Client: The target is the cell division protein FtsK from Bacillaceae, possibly a single domain of it: MSDQYLSDEIAEKHYEEAKEFVIAMQAASVSMMQRRFRIGYMSAAKIIDCLEENGIIGPYEGSKPRKILIQK

The starting antibody Fv, numbered sequentially along each chain, is: VH: QVQLVQSGGEVKKPGASVKVSCKASGYTLTGFNISWVRQAPGQGLEWMGWIAPNKGTTKYAQKVQGRVSMTIDTHTSTANMELRSLRSDDTAVYYCAKMEIYFRSGGRAVSIDVWGQGTTVTVSS VL: DVVMTQSPLSLPVTLGQPASISCRSSQSLDYGSGPPYLSWFQQRPGQSPRRLIYKVSKRDSGVPDRFSGSGSGTDFTLKISRVEAEDVGVYYCMQSQSGRPTFGGGTKVEIK

Folding the sequences together gives this model.
Amino acid sequence: MSDQYLSDEIAEKHYEEAKEFVIAMQAASVSMMQRRFRIGYMSAAKIIDCLEENGIIGPYEGSKPRKILIQK
Amino acid sequence: QVQLVQSGGEVKKPGASVKVSCKASGYTLTGFNISWVRQAPGQGLEWMGWIAPNKGTTKYAQKVQGRVSMTIDTHTSTANMELRSLRSDDTAVYYCAKMEIYFRSGGRAVSIDVWGQGTTVTVSS
Amino acid sequence: DVVMTQSPLSLPVTLGQPASISCRSSQSLDYGSGPPYLSWFQQRPGQSPRRLIYKVSKRDSGVPDRFSGSGSGTDFTLKISRVEAEDVGVYYCMQSQSGRPTFGGGTKVEIK
């Protein structure tokens, strides 16, 4: 099954632009990534996961927005 | 931009432990991943491991697996690398370096960019 | 682990002349989309390493355009179009594609 490799590739392709977008907007969510880049849920979730792992955004906070840890 | 400032050099005896610290400063002081690389005298660069504290992941080079611990205190923006059971061939300059993690074809790739100034550790009897 | 092999080990160069450094990986770095995570670092005498090139051919900020990277598969090259005195030092390639970075053995560039 190649869906995980495809979603990895899509996430990788958009990561740097997504990082810039999140820092500029001071907001981050899976739906924002889906809308901004016209990508599926898995790729968008992976972008968010990478942003969190790299310390760009904070952890999932349920109904609260994610904190943006890098100031513009 | 980001600067990494490391602790001072140390002289240790075989069997002892050493802890090297690496403090990050700059406009972005929250959350960072650190890779540790060492360089024996007159030798090349040898990767030792990395730590990504936000997901609590570490990865260590096989050669030092079991003897090394890497931690990051995000409150103080300080990374620590502890190497235990020191041997004379652990004599080296130890570098911390800033790292980012990416998805790549079902796995993880990393990028290493900014390096600290290095910490000389000498292991001699 | 992926073994990275550099050549030559020592590269004496006349000022103003080109230099070329080779880096070969023990297995292909071509998988997924986009360029491999293959970087080049410069270590001047007495200094810590400095990144010059990442993702095969992308120059880092502040790196002069006389430095260029190229390659694919198992074969990668760093070129300096015209060597200057400040280019003296040891150059390392690094692959970081598998999450376990490995470095080449280094190439010492010196002015003859």

Consultant: All structures and outcomes discussed here are model predictions, not experimental measurements.

Client: What happens with heavy-chain T to V at position 30?

Consultant: The threonine only grazes target G55 and L69. The swap is predicted to be tolerated, without benefit, so the starting sequence remains the working design. Valine grazes the same loop residues, and heavy-chain T28 loses contact with target I70 at no apparent cost.

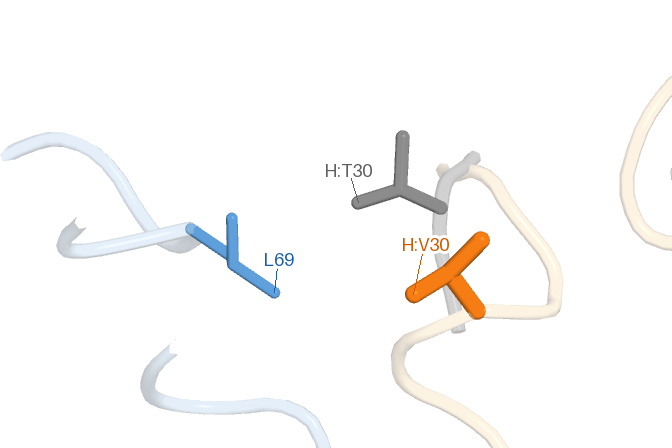
Heavy-chain T to V at position 30 near target L69, with the old binder overlaid on the new pose, the old side chain gray, the new orange and the target blue. The close-ups each come from a single predicted structure, whose polar contacts are dashed; the text goes by what most predictions agree on, which may be fewer bonds.

Client: And heavy-chain I to V at position 101?

Consultant: This CDR-H3 isoleucine rests against target E53, while its backbone hydrogen-bonds to target N54. The modelled interaction gets weaker, so isoleucine stays. Valine keeps both contacts, but heavy-chain K55 loses its salt bridge to target D49, and heavy-chain N33 its bond to the backbone of target E53. The shorter side chain may support neighboring loops less well.

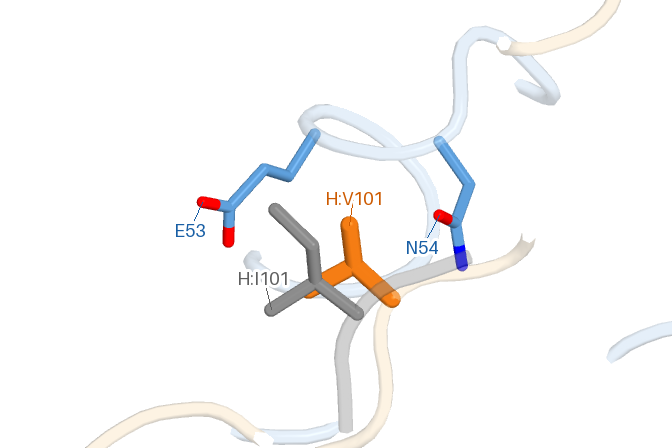
Heavy-chain I to V at position 101, with target E53 and N54.

Client: What about light-chain G to L at position 34?

Consultant: The glycine, in CDR-L1, has no lasting contact with the target. Leucine is predicted to improve binding and joins the working design. It lies against target D8 and E9, and the pose shifts, bringing heavy-chain F103 against target D49 and E53 while some other heavy-chain contacts disappear. Even acidic residues offer carbon atoms to pack against, which may explain the gain, though the new pose could also contribute.

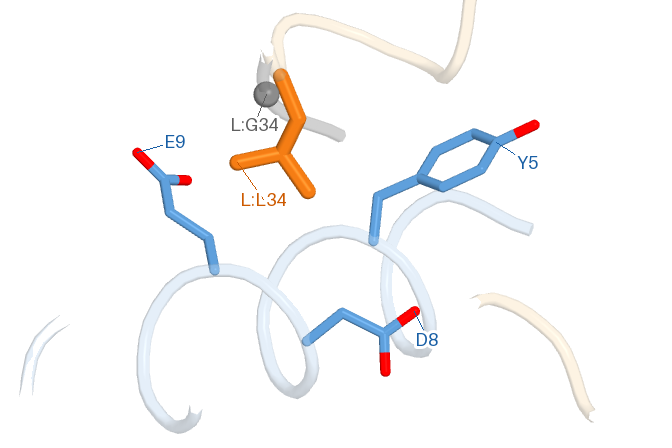
Light-chain G to L at position 34 with target Y5, D8 and E9, the old binder overlaid on the new pose.

Client: How does heavy-chain P to V at position 53 fare?

Consultant: This CDR-H2 proline makes no consistent target contact. The variant is more likely to bind, by the model, and becomes the working design. Valine only brushes target E53, N54 and G55, so contacts explain little. Removing proline's backbone constraint might let the loop settle better.

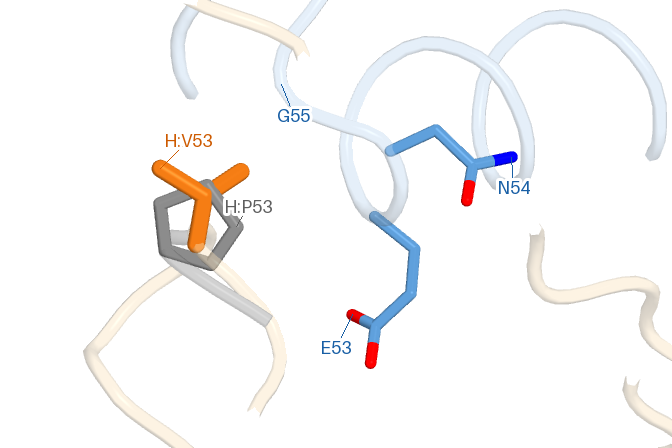
Heavy-chain P to V at position 53, with target E53, N54 and G55.

Client: What does heavy-chain Y to I at position 102 do?

Consultant: The tyrosine leans on target Y15. The modelled interaction is about as strong as before, and tyrosine is retained. Isoleucine meets target E12 instead. Heavy-chain S105 gains hydrogen bonds to target D8 and K46, while heavy-chain T30 and E100 lose contacts, so the changes plausibly cancel.

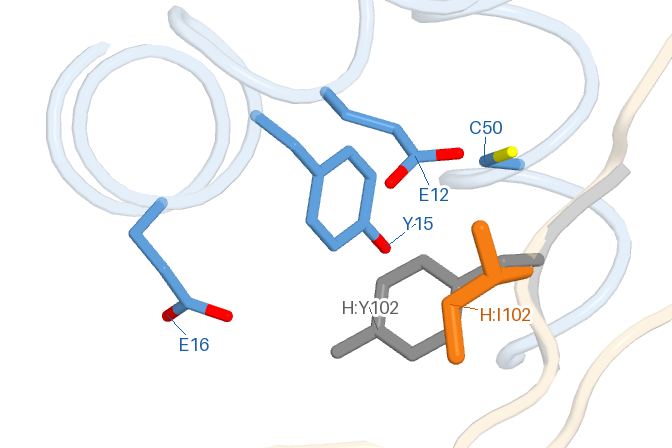
Heavy-chain Y to I at position 102, with target E12, Y15, E16 and C50.

Client: And heavy-chain I to F at position 101?

Consultant: Isoleucine still touches target E53 and bonds through its backbone to target N54. This swap is predicted to be damaging and is dropped. Phenylalanine preserves those contacts, but heavy-chain N54 loses its hydrogen bond to target E53, and heavy-chain F103 its packing there. With both a smaller and a larger residue faring worse, the site seems to suit isoleucine's shape.

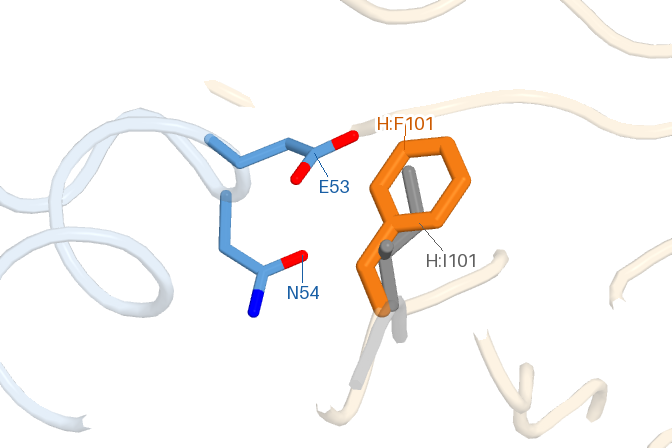
Heavy-chain I to F at position 101, with target E53 and N54.

Client: What comes of heavy-chain L to S at position 29?

Consultant: The leucine, in CDR-H1, sits against target I70. By the model, the variant is about equally likely to bind, so leucine remains. Serine only skims target K19, I23, I56 and I70, suggesting that the original hydrophobic contact contributes little.

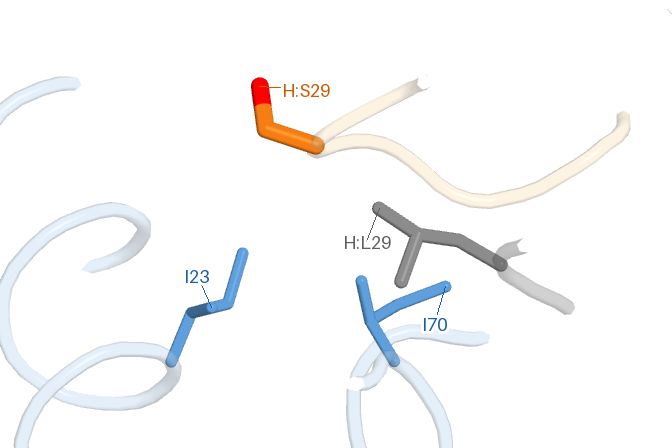
Heavy-chain L to S at position 29 with target I23 and I70, the old binder overlaid on the new pose.

Client: How about heavy-chain N to Y at position 33?

Consultant: The asparagine hydrogen-bonds to target N54. Here the modelled interaction gets much weaker, and the swap is discarded. Tyrosine bonds to target E53 instead, while heavy-chain N54 loses its hold on target E52 and E53. The bulky ring probably disrupts a close polar fit at this helix end, and a new salt bridge from heavy-chain K55 to target E53 does not compensate.

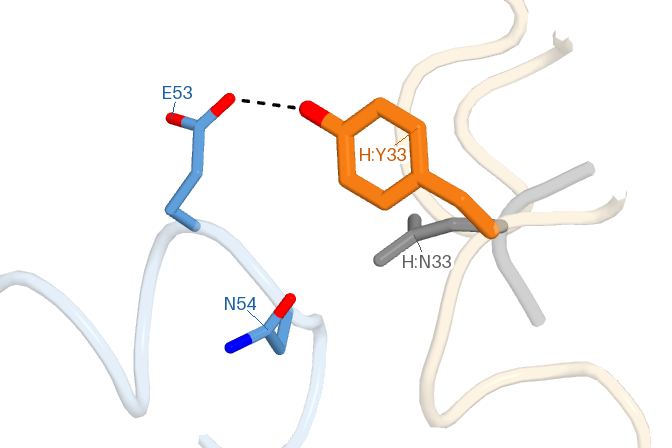
Heavy-chain N to Y at position 33, with target E53 and N54.

Client: What follows from light-chain Y to R at position 31?

Consultant: The tyrosine packs against target Y5 and D8 and hydrogen-bonds to the latter. Replacing it is predicted to impair binding severely, so it stays. Arginine gives up those contacts for a salt bridge with target E12, and light-chain Y37 stops packing against that glutamate. Complementary charge apparently cannot replace a ring that supplies both packing and a well-placed hydroxyl.

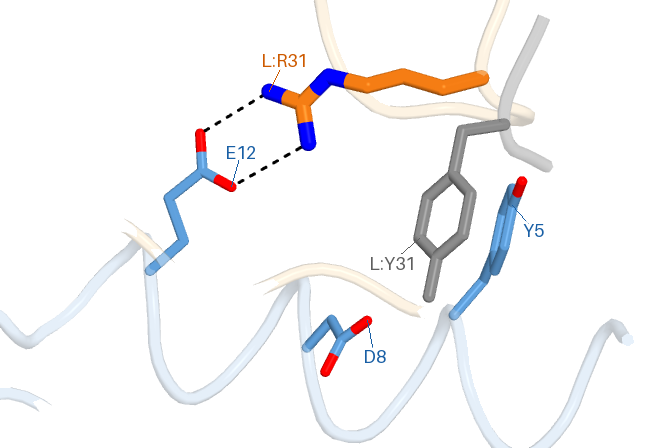
Light-chain Y to R at position 31, with target Y5, D8 and E12.

Client: And light-chain G to Y at position 32?

Consultant: The glycine hardly reaches target Y5. Tyrosine is predicted to be tolerated, with no advantage, and is not adopted. It settles against target Y5, as does heavy-chain S105, while heavy-chain E100 loses its hydrogen bond to target Y15. The added packing may merely offset that loss.

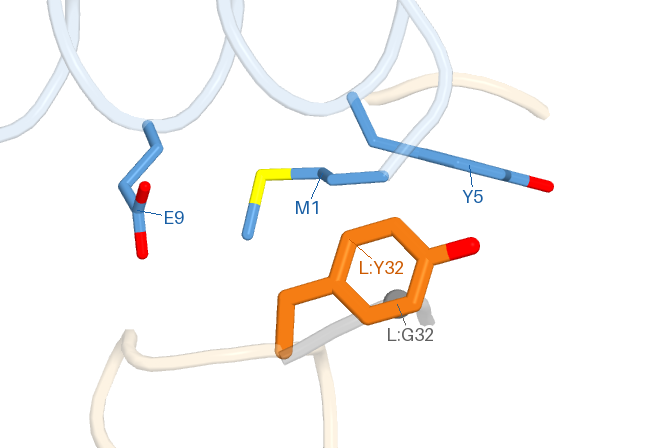
Light-chain G to Y at position 32, with target M1, Y5 and E9.

Client: What about light-chain Y to R at position 37?

Consultant: This tyrosine lies against target E12 and hydrogen-bonds to it. The swap is predicted to be advantageous and enters the working design. Arginine forms a salt bridge with the same glutamate, heavy-chain Y102 now packs there too, and heavy-chain S105 bonds to target D8. The likely benefit is keeping the existing partner while adding charge attraction.

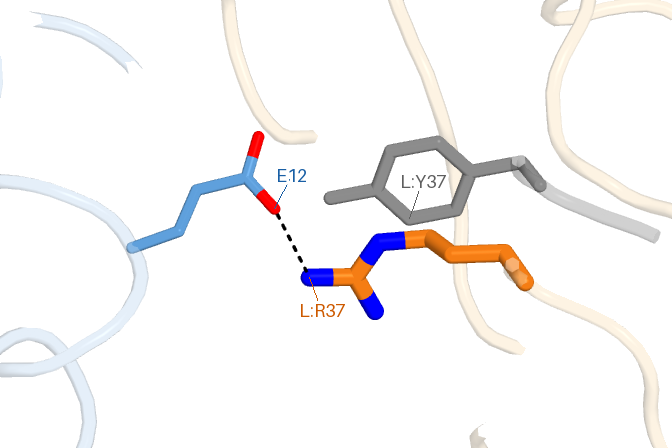
Light-chain Y to R at position 37, with target E12.

Client: How does light-chain V to A at position 56 turn out?

Consultant: This CDR-L2 valine does not engage the target. The modelled interaction is essentially unchanged, and valine is kept. Alanine makes no stable contact either, which probably explains the indifference.

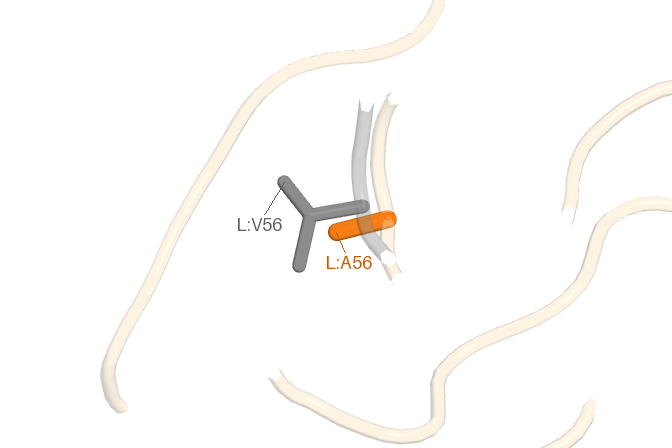
Light-chain V to A at position 56, with no target residue near enough to draw.

Client: And light-chain G to D at position 99?

Consultant: The glycine, in CDR-L3, has no regular target partner. The variant is neither more nor less likely to bind, by the model, so the working design stands. Aspartate also finds no partner. Heavy-chain R108 loses its salt bridge to target E53, hinting that this bridge is dispensable.

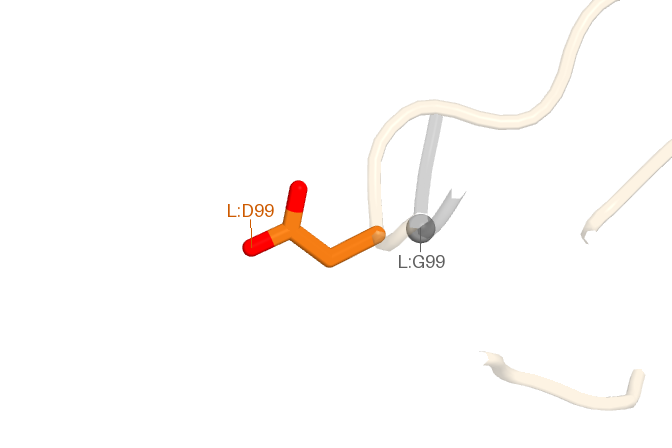
Light-chain G to D at position 99, with no target residue near enough to draw.

Client: What does heavy-chain T to E at position 30 do?

Consultant: In the working design, this threonine hydrogen-bonds to the backbone of target L69. Glutamate is predicted to be tolerated but is not carried forward. It loses that bond and only lightly touches target N54, G55, I56 and L69, so the bond appears to matter little.

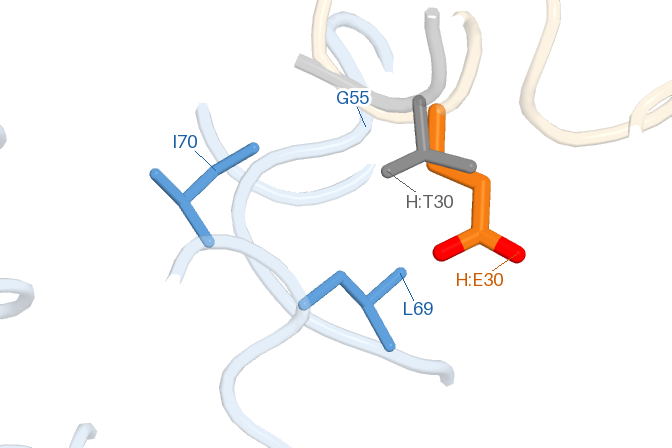
Heavy-chain T to E at position 30, with target G55, L69 and I70.

Client: And light-chain R to L at position 37?

Consultant: The arginine forms a salt bridge with target E12. Leucine is predicted to impair binding, so arginine remains. Leucine has no persistent target contact, and heavy-chain Y102 comes away from target Y15. Although light-chain K55 takes up a salt bridge to target E12, position 37 seems to need its own polar link to that glutamate.

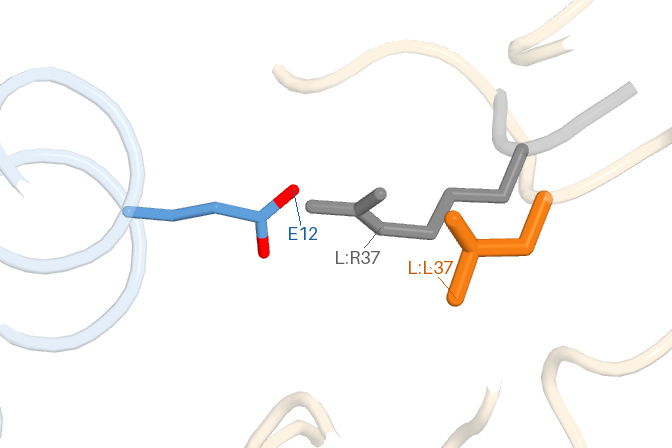
Light-chain R to L at position 37, with target E12.

Client: Which design is best overall?

Consultant: It combines light-chain G to L at position 34, heavy-chain P to V at position 53 and light-chain Y to R at position 37. Its modelled interaction is much stronger than the starting design's, and its interface is confidently predicted.

Its sequence is: VH: QVQLVQSGGEVKKPGASVKVSCKASGYTLTGFNISWVRQAPGQGLEWMGWIAVNKGTTKYAQKVQGRVSMTIDTHTSTANMELRSLRSDDTAVYYCAKMEIYFRSGGRAVSIDVWGQGTTVTVSS VL: DVVMTQSPLSLPVTLGQPASISCRSSQSLDYGSLPPRLSWFQQRPGQSPRRLIYKVSKRDSGVPDRFSGSGSGTDFTLKISRVEAEDVGVYYCMQSQSGRPTFGGGTKVEIK

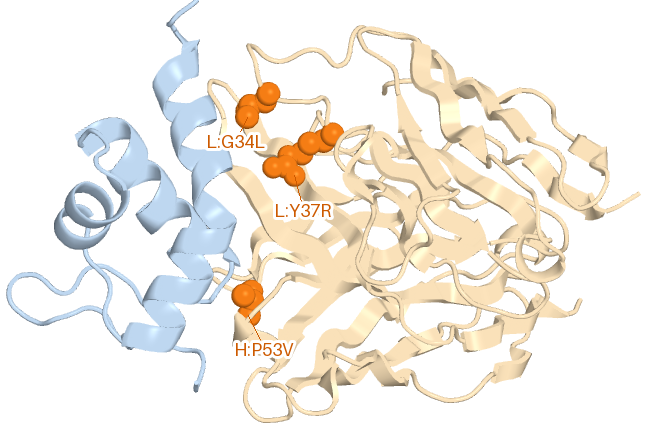
The whole final complex, with the target pale blue, the binder pale orange and side chains that differ from the start as orange spheres.

Client: What does this target want from a binder?

Consultant: Along the target's acidic stretch from Y5 to E12, the predictions favor light-chain tyrosine at 31 for packing and hydrogen bonding, leucine at 34 for packing, and positively charged arginine at 37. Around target E53 and N54, they favor a compact, polar heavy-chain asparagine at 33, isoleucine at 101, and valine over proline at 53. Heavy-chain F103 packs nearby, and heavy-chain E100 and R104 form salt bridges to target K19 and E12 respectively, though no variant tests these positions.

The predictions argue against tyrosine at heavy-chain 33, shrinking or enlarging heavy-chain I101, arginine at light-chain 31 and leucine at light-chain 37. Heavy-chain 29, 30 and 102 and light-chain 32, 56 and 99 accept the swaps tried without gain. Even on this acidic surface, placement appears decisive: added positive charge is favored where it keeps an existing partner, and disfavored where it displaces the ring lying against target Y5 and D8.